An arginine projected from a helix in the middle of this binding site, with acidic side chains from both antibody chains reaching toward it. It belonged to the target, an Lrp/AsnC family transcriptional regulator from Streptomyces, and the binder was an antibody Fv. All structures and outcomes here came from computation, and none was measured experimentally.

Target sequence: MIRGYTAVIEDSRAGMLQAFIEIRLLGATDSDEIEGIAESIPEIEESHSIAGTSDALLKLRVRDVKHLQQVINAVRRTGKVEGTKTFIIMNTWTRATARAGTP

Starting antibody: VH: EVQLVESGGGLVQPGGSLRLSCVASGLTSNWYQMSWVRQAPGKGLEWVSAIVMETGTTYYSDSVKGRFTISRDSSMNTLYLQMDSLRVEDTAVYFCARGWVDILFGIPLLPLDFKYWGQGTLVTVSS VL: QSVVTQPPSVSAAPGQKVTISCSGGSFGDDDNEVSWYQQLPGTAPKLLIYDNDERASGIPDRFSGSKSGTSATLDITGLQTGDEADYYCGTWDYSLRAGVFGGGTKLTVL

In silico complex, binder last:
């Protein structure tokens, strides 16, 4: 068995983490600031303004856990966020959509 | 606006006990850490203990481990420090302070960035 | 045991610049962020700088911080008599799971 290439394939996959960061804005911060936070941080792929106990859910992609910590710190450095909760995405399932051109 | 008010300081003999309180107001959530930081007369700052308010996870400096207990009430607006087996070197002004936190894999990220401080309460341990 | 070292005192004239140093083995870990605090006599500490170089809200830009290797600095320019205070650096040491402060530096404005 060639021992090296299985580990290389797994290393490539392990280097691509997806995560969610739930944020709560500081009390006086306008909810329009959420897009500004997302735009300032290149690793953030989506921002979702949400109703409930949190103000937004950010989806992001990073190389590893240390890079994820750097993104969390970048969110903190904006000075607009009271706190965060971070979740690693372990798996994603997506429902297929109808084919294009179906009237 | 966040405000922190300490109480419970006083004069106590070595081996005695005190319980400090810190009442927080102006908070919108429990997504933060609270710490106790002390300062002996004429000396520098010494971090004592921290609690992650949402999870209840606690941390202690080696100088107080086993003697002090940090806790919070069920309303999450009051922080306590139970100090047992007090020593003369525990004499200090005790501040409560609020800092930021993120919870990742159940491991809190606790940068030392205390934006909010109380005015302190004096604990004097002398025989 | 982590030790964070600061000079016990520094002084400079009004309008001048001062640099306060802070060093320790804990700072060699990139995860251990340095923060700086000002403590005026008889008052609680006030956060000046966090995450090595980010100014806290309301802190004027004449205060600046940096970190390199095992050393960090706080620069104060345009010194004012109101800047006379004790200054502390600190970090959360993730390997020790503890907060660590430097011994403090007394700034005198002459």

Numbering runs sequentially along each chain. Residues marked heavy or light are the antibody's, and all others are the target's. The central arginine was Arg76, with Arg77 beside it and a strand running from Thr84 to Ile88 nearby. Each candidate was built on, and compared with, the best design so far: the incumbent.

## Candidate 1: heavy 31 and 105

The first candidate had isoleucine in place of heavy Trp31, which lay across Glu22 to Arg24 and Gly83 to Lys85, and glutamine in place of heavy Phe105, which touched Ile88.

Predicted affinity rose sharply, and both replacements were kept. Heavy Ile31 covered only Gly83 to Lys85, while heavy Gln105 hydrogen-bonded to the backbones of Thr86 and Ile88. Heavy Val101 also gained a backbone bond to Thr84. Closer pairing with the target strand probably helped, though neither replacement could be credited alone.

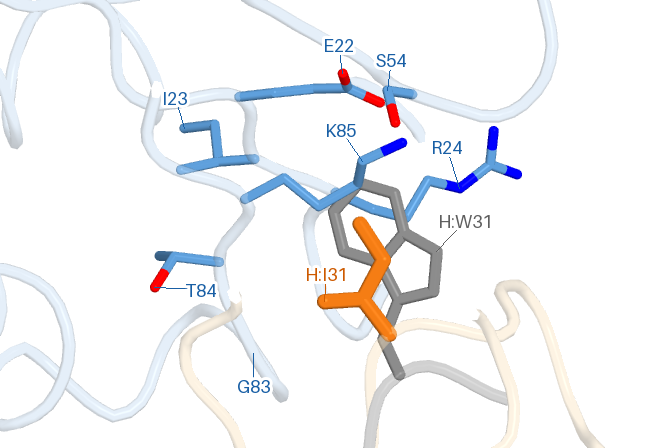
Isoleucine (orange) in place of heavy Trp31 (gray), with target residues including Glu22, Arg24 and Gly83 to Lys85 in blue. These views use one predicted model apiece and draw its polar contacts as dashes; some don't hold up in repeat predictions, and the text doesn't count them.

## Candidate 2: heavy 102 and 105

Asparagine went in place of heavy Asp102, which touched Ile72 and hydrogen-bonded to Thr84 and Thr86. Phenylalanine returned in place of heavy Gln105, the partner of Thr86 and Ile88.

This was a poorer predicted binder and was dropped. Both positions lost their bonds to Thr86, and the backbone bond to Ile88 vanished too, suggesting a looser hold on the strand.

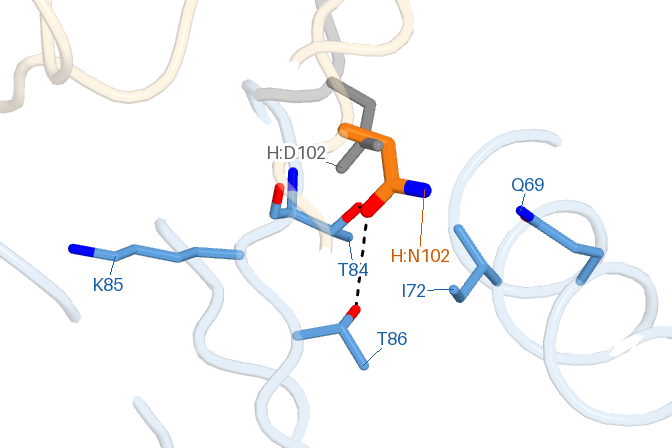
Asparagine in place of heavy Asp102, with Ile72, Thr84 and Thr86.

## Candidate 3: heavy 99 and 104

Next came leucine in place of heavy Gly99, which had no stable target contact, and isoleucine in place of heavy Leu104, which rested against Thr86 and Ile88.

The candidate ranked far lower and was discarded. Contacts did not explain it: heavy Ile104 kept both partners and added Ile72, while heavy Leu99 engaged nothing. Perhaps the CDR-H3 loop needed glycine's small size or flexibility.

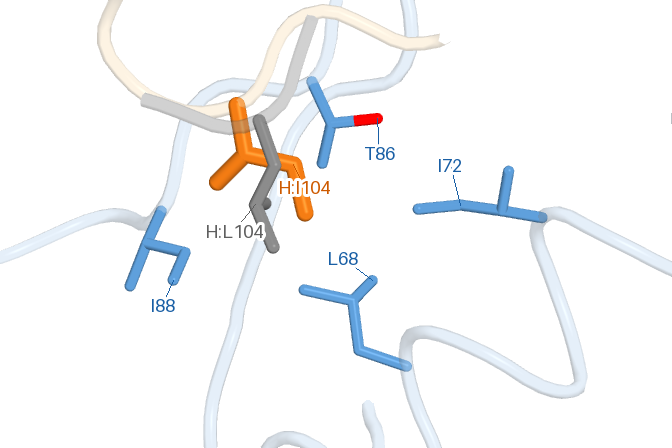
Isoleucine in place of heavy Leu104, with Ile72, Thr86 and Ile88.

## Candidate 4: heavy 99 and 100

This candidate put serine in place of the noncontacting heavy Gly99 and isoleucine in place of heavy Trp100, which spanned Arg76 and Val81 to Thr84.

Predicted affinity fell steeply, leaving the incumbent standing. The complex could not be modelled reliably, so any reason was tentative. Isoleucine may have been too small to bridge helix and strand, or losing the glycine may have distorted the loop.

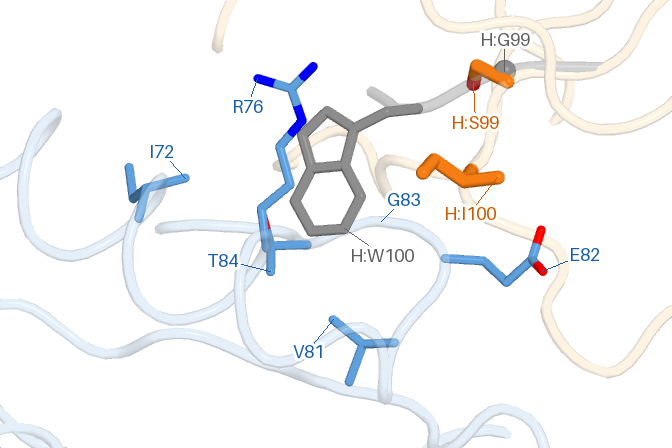
Isoleucine in place of heavy Trp100 and serine in place of heavy Gly99, laid onto the incumbent's pose beside Arg76 and Val81 to Thr84.

## Candidate 5: heavy 111 and 115

Glutamate was tried in place of heavy Pro111, which touched Arg76, along with arginine in place of heavy Lys115, which grazed Leu26.

The pair was expected to enhance affinity and became the incumbent. Heavy Glu111 added a salt bridge to Arg76, and heavy Arg115 settled against Leu26. Either the complementary charge or the extra packing could have contributed.

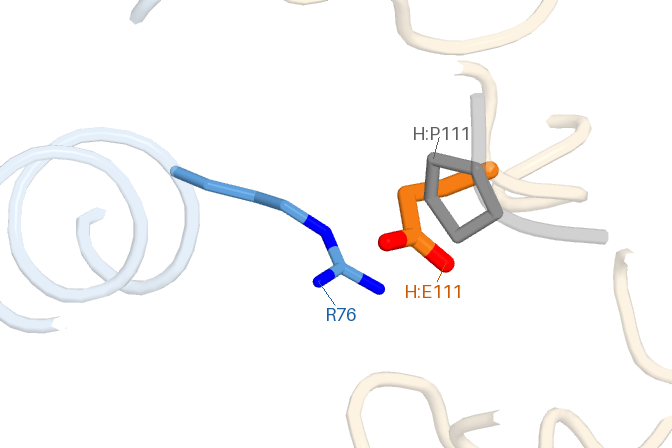
Glutamate in place of heavy Pro111, with Arg76.

## Candidate 6: light 54

The sole replacement was tryptophan in place of light Glu54, which lay against Arg77 and formed a salt bridge with it.

Predicted affinity rose, and the tryptophan stayed. It lay along Arg77 and hydrogen-bonded to its backbone, although heavy Glu111 lost its bridge to Arg76. With light Asp51 and Asp53 already balancing Arg77's charge, a broad ring probably offered more than another acid.

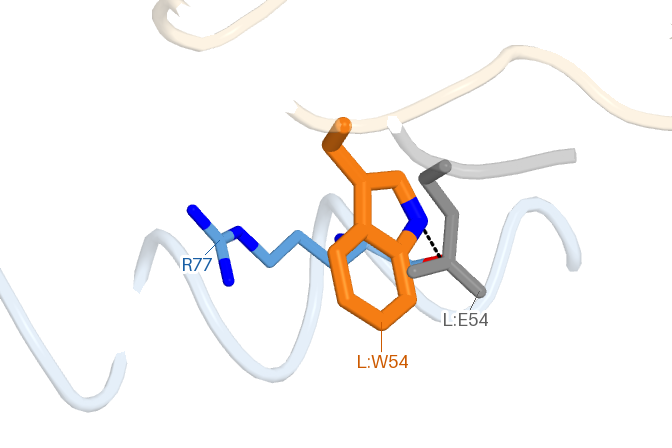
Tryptophan in place of light Glu54, with Arg77.

## Candidate 7: heavy 109 and 113

Phenylalanine went in place of both heavy Leu109, which touched Gly4 and Tyr5, and heavy Asp113, a salt-bridge partner of Arg76.

The result ranked lower and was set aside. Heavy Phe109 found no lasting contact, and heavy Phe113 touched Arg76 without being able to pair with its charge. Either loss could have mattered, even though heavy Asp102 gained a bridge to Arg76.

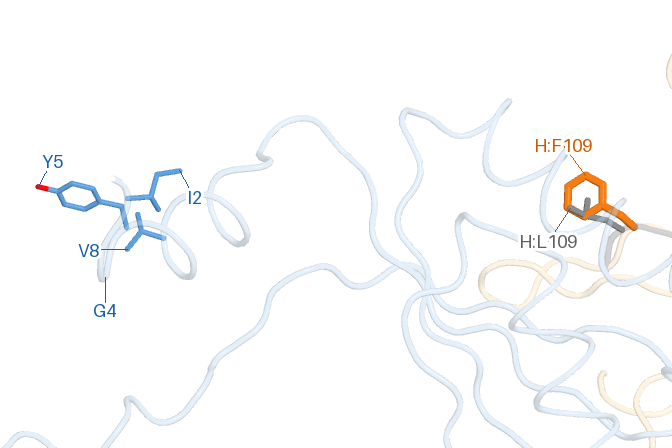
Phenylalanine in place of heavy Leu109, with Gly4, Tyr5 and Val8.

## Candidate 8: heavy 107 and light 33

Here tyrosine stood in place of heavy Ile107, a contact of Val8, and aspartate in place of light Glu33, which bonded to Asn73 and Arg76.

Predicted affinity hardly moved, so the incumbent remained. The shorter acid kept the Arg76 salt bridge but missed Asn73, and the tyrosine lost Val8. Those contacts seemed dispensable, or were offset by gains such as heavy Glu111's renewed bridge to Arg76.

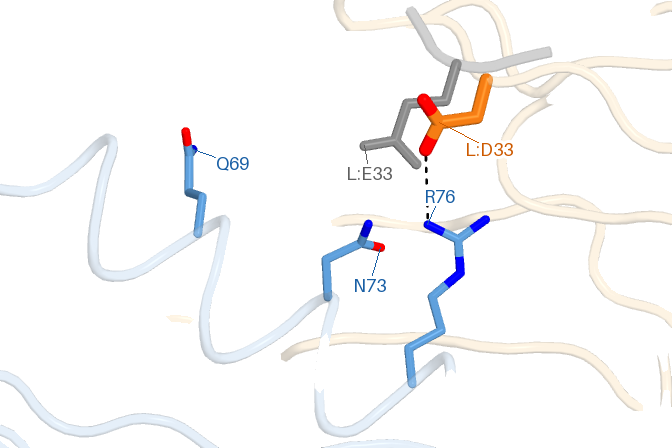
Aspartate in place of light Glu33, with Asn73 and Arg76.

## Candidate 9: heavy 26 and light 94

This pairing had valine in place of heavy Gly26, which brushed the target's Leu26, and phenylalanine in place of light Tyr94, which touched Arg3 and Gly4.

It ranked about level and was not adopted. Neither new side chain held a target contact, suggesting that these peripheral positions contributed little.

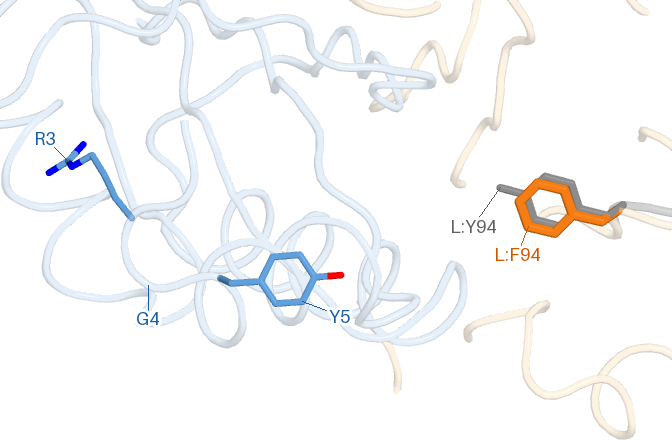
Phenylalanine in place of light Tyr94, with Arg3, Gly4 and Tyr5.

## Candidate 10: heavy 32 and 102

Isoleucine was put in place of both heavy Tyr32, which skimmed Glu82, and heavy Asp102, by now hydrogen-bonded to Tyr5, Thr84 and Thr86 and touching Ile72.

This much poorer predicted binder was rejected. Heavy Ile32 reached Glu82, but heavy Ile102 retained only Ile72, and heavy Thr28 and Ser29 lost bonds too. As with asparagine earlier, the result suggested that the cluster of target hydroxyls preferred a carboxylate, though neither test isolated it.

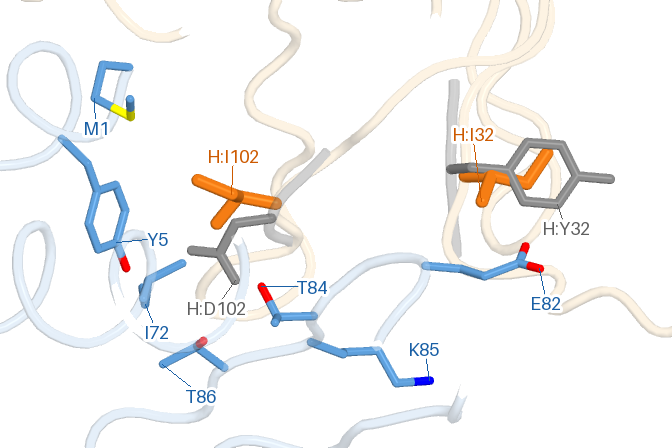
Isoleucine in place of heavy Asp102 and heavy Tyr32, with Tyr5, Ile72, Glu82, Thr84 and Thr86.

## Candidate 11: heavy 109

Threonine alone went in place of heavy Leu109, the neighbor of Gly4 and Tyr5.

The replacement was expected to reduce affinity, so leucine stayed. Threonine lost both contacts, and heavy Gln105 lost its contact with Phe87 and its bond to Ile88. Since the larger phenylalanine had also disengaged, leucine's particular shape seemed to suit this spot.

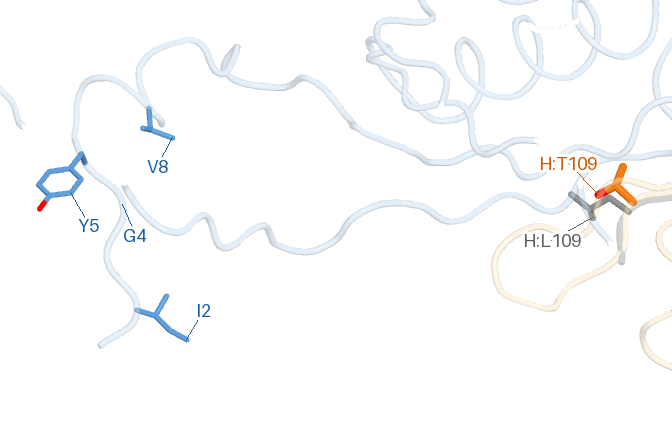
Threonine in place of heavy Leu109, with Gly4, Tyr5 and Val8.

## Candidate 12: heavy 29 and light 53

Glutamate came in place of heavy Ser29, which touched Arg24 and hydrogen-bonded to Glu82. Tyrosine came in place of light Asp53, which formed a salt bridge with Arg77.

Predicted affinity fell a long way, and neither was kept. Heavy Glu29 only grazed Arg24, light Tyr53 made no stable contact, and light Trp54 lost its backbone bond to Arg77. Repulsion from Glu82 may have compounded the missing polar contacts.

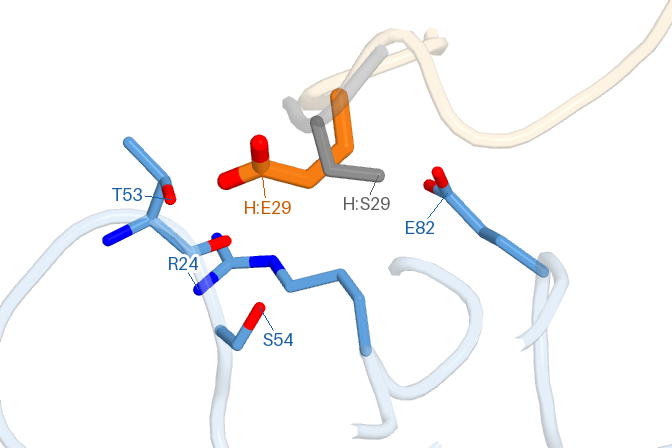
Glutamate in place of heavy Ser29, with Arg24 and Glu82.

## Candidate 13: heavy 116 and light 33

This candidate carried lysine in place of heavy Tyr116, which just reached Leu26, and threonine in place of light Glu33, the partner of Asn73 and Arg76.

The ranking was essentially unchanged, and the incumbent held. The lysine stayed clear of the target, while the threonine hydrogen-bonded to Arg76. Charge seemed optional at light 33, perhaps because heavy Glu111 again bridged to that arginine.

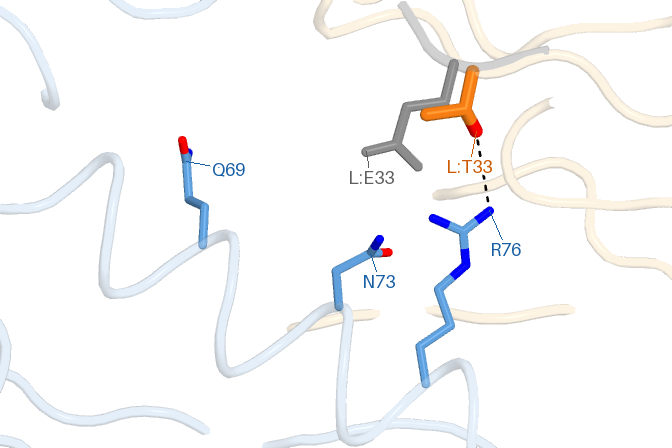
Threonine in place of light Glu33, with Asn73 and Arg76.

## Candidate 14: heavy 29 and 113

Lysine was tried in place of heavy Ser29, the contact of Arg24 and Glu82, with threonine in place of heavy Asp113, which bridged to Arg76.

The pair ranked far lower and was abandoned. Heavy Lys29 touched Thr53 instead of pairing with Glu82, and heavy Thr113 lost Arg76. Long side chains of either charge had now missed the serine's bonds, hinting that size mattered, though both had accompanied the loss of an aspartate.

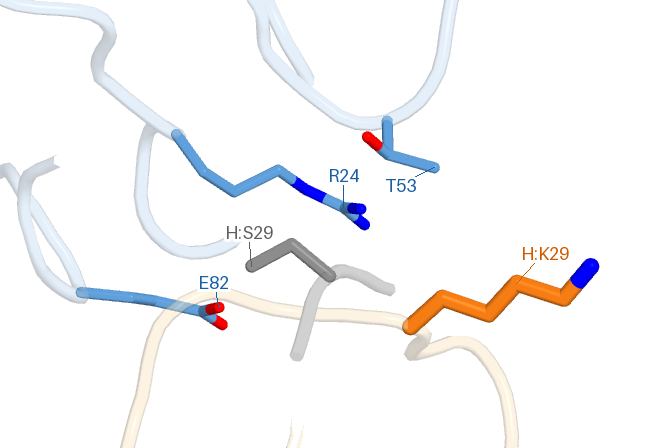
Lysine in place of heavy Ser29, with Arg24, Thr53 and Glu82.

## Candidate 15: light 94

Glutamate went in place of light Tyr94, which rested on Arg3 and Gly4.

Predicted affinity stayed about the same, and tyrosine was retained. The glutamate formed no lasting contact, even with Arg3 nearby. Together with the phenylalanine result, this suggested a tolerant edge of the interface.

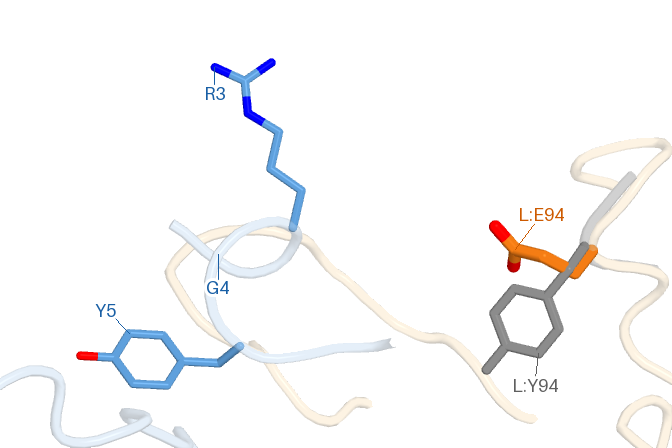
Glutamate in place of light Tyr94, with Arg3, Gly4 and Tyr5.

## Candidate 16: heavy 101 and light 31

Glutamine stood in place of heavy Val101, whose backbone bonded to Thr84, and tyrosine in place of light Asp31, which lightly brushed Arg3 to Thr6 and Gln69.

The combination was expected to reduce affinity greatly and was dropped. The backbone bond survived and the tyrosine met Arg3 and Gln69, so local contacts did not explain the fall. Heavy Asp113 and light Tyr50 each lost an interaction with Arg76, possibly reflecting a shifted fit.

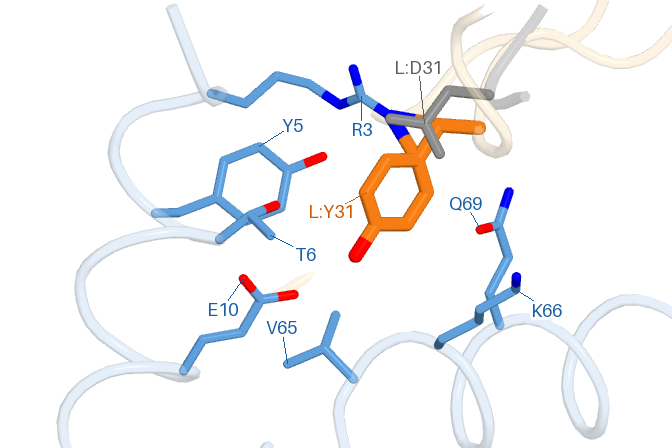
Tyrosine in place of light Asp31, with Arg3, Tyr5, Thr6 and Gln69.

## The resulting design and the target's preferences

Candidate 6 was the best overall and a far better predicted binder than the start. It carried heavy Ile31, Gln105, Glu111 and Arg115, plus light Trp54.

Final antibody: VH: EVQLVESGGGLVQPGGSLRLSCVASGLTSNIYQMSWVRQAPGKGLEWVSAIVMETGTTYYSDSVKGRFTISRDSSMNTLYLQMDSLRVEDTAVYFCARGWVDILQGIPLLELDFRYWGQGTLVTVSS VL: QSVVTQPPSVSAAPGQKVTISCSGGSFGDDDNEVSWYQQLPGTAPKLLIYDNDWRASGIPDRFSGSKSGTSATLDITGLQTGDEADYYCGTWDYSLRAGVFGGGTKLTVL

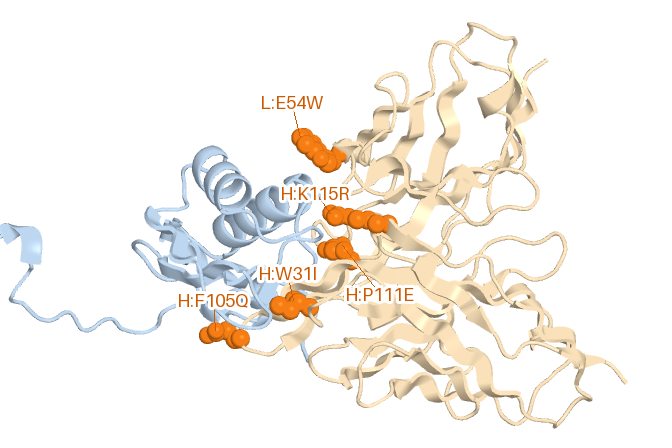
The final complex, with the target pale blue, the antibody pale orange and side chains differing from the start as orange spheres.

The predictions favored backbone pairing between CDR-H3 and the Thr84 to Ile88 strand, with glutamine at heavy 105, aspartate at heavy 102 among the target's hydroxyls, and isoleucine at heavy 31. Around Arg76 and Arg77 they favored a mixture of acids (heavy 111 and 113, light 51 and 53) and tryptophans (heavy 100, light 54). Glu82 appeared to suit a small hydrogen-bonding serine at heavy 29, and Gly4 and Tyr5 a leucine at heavy 109.

Light 33 and 94 tolerated change. The predictions argued against replacing heavy Gly99, putting long charged side chains at heavy 29, or removing the aspartates at heavy 102 and 113. Most of these preferences came from paired replacements, and only light Trp54 and heavy Leu109 were shown to be favored in isolation.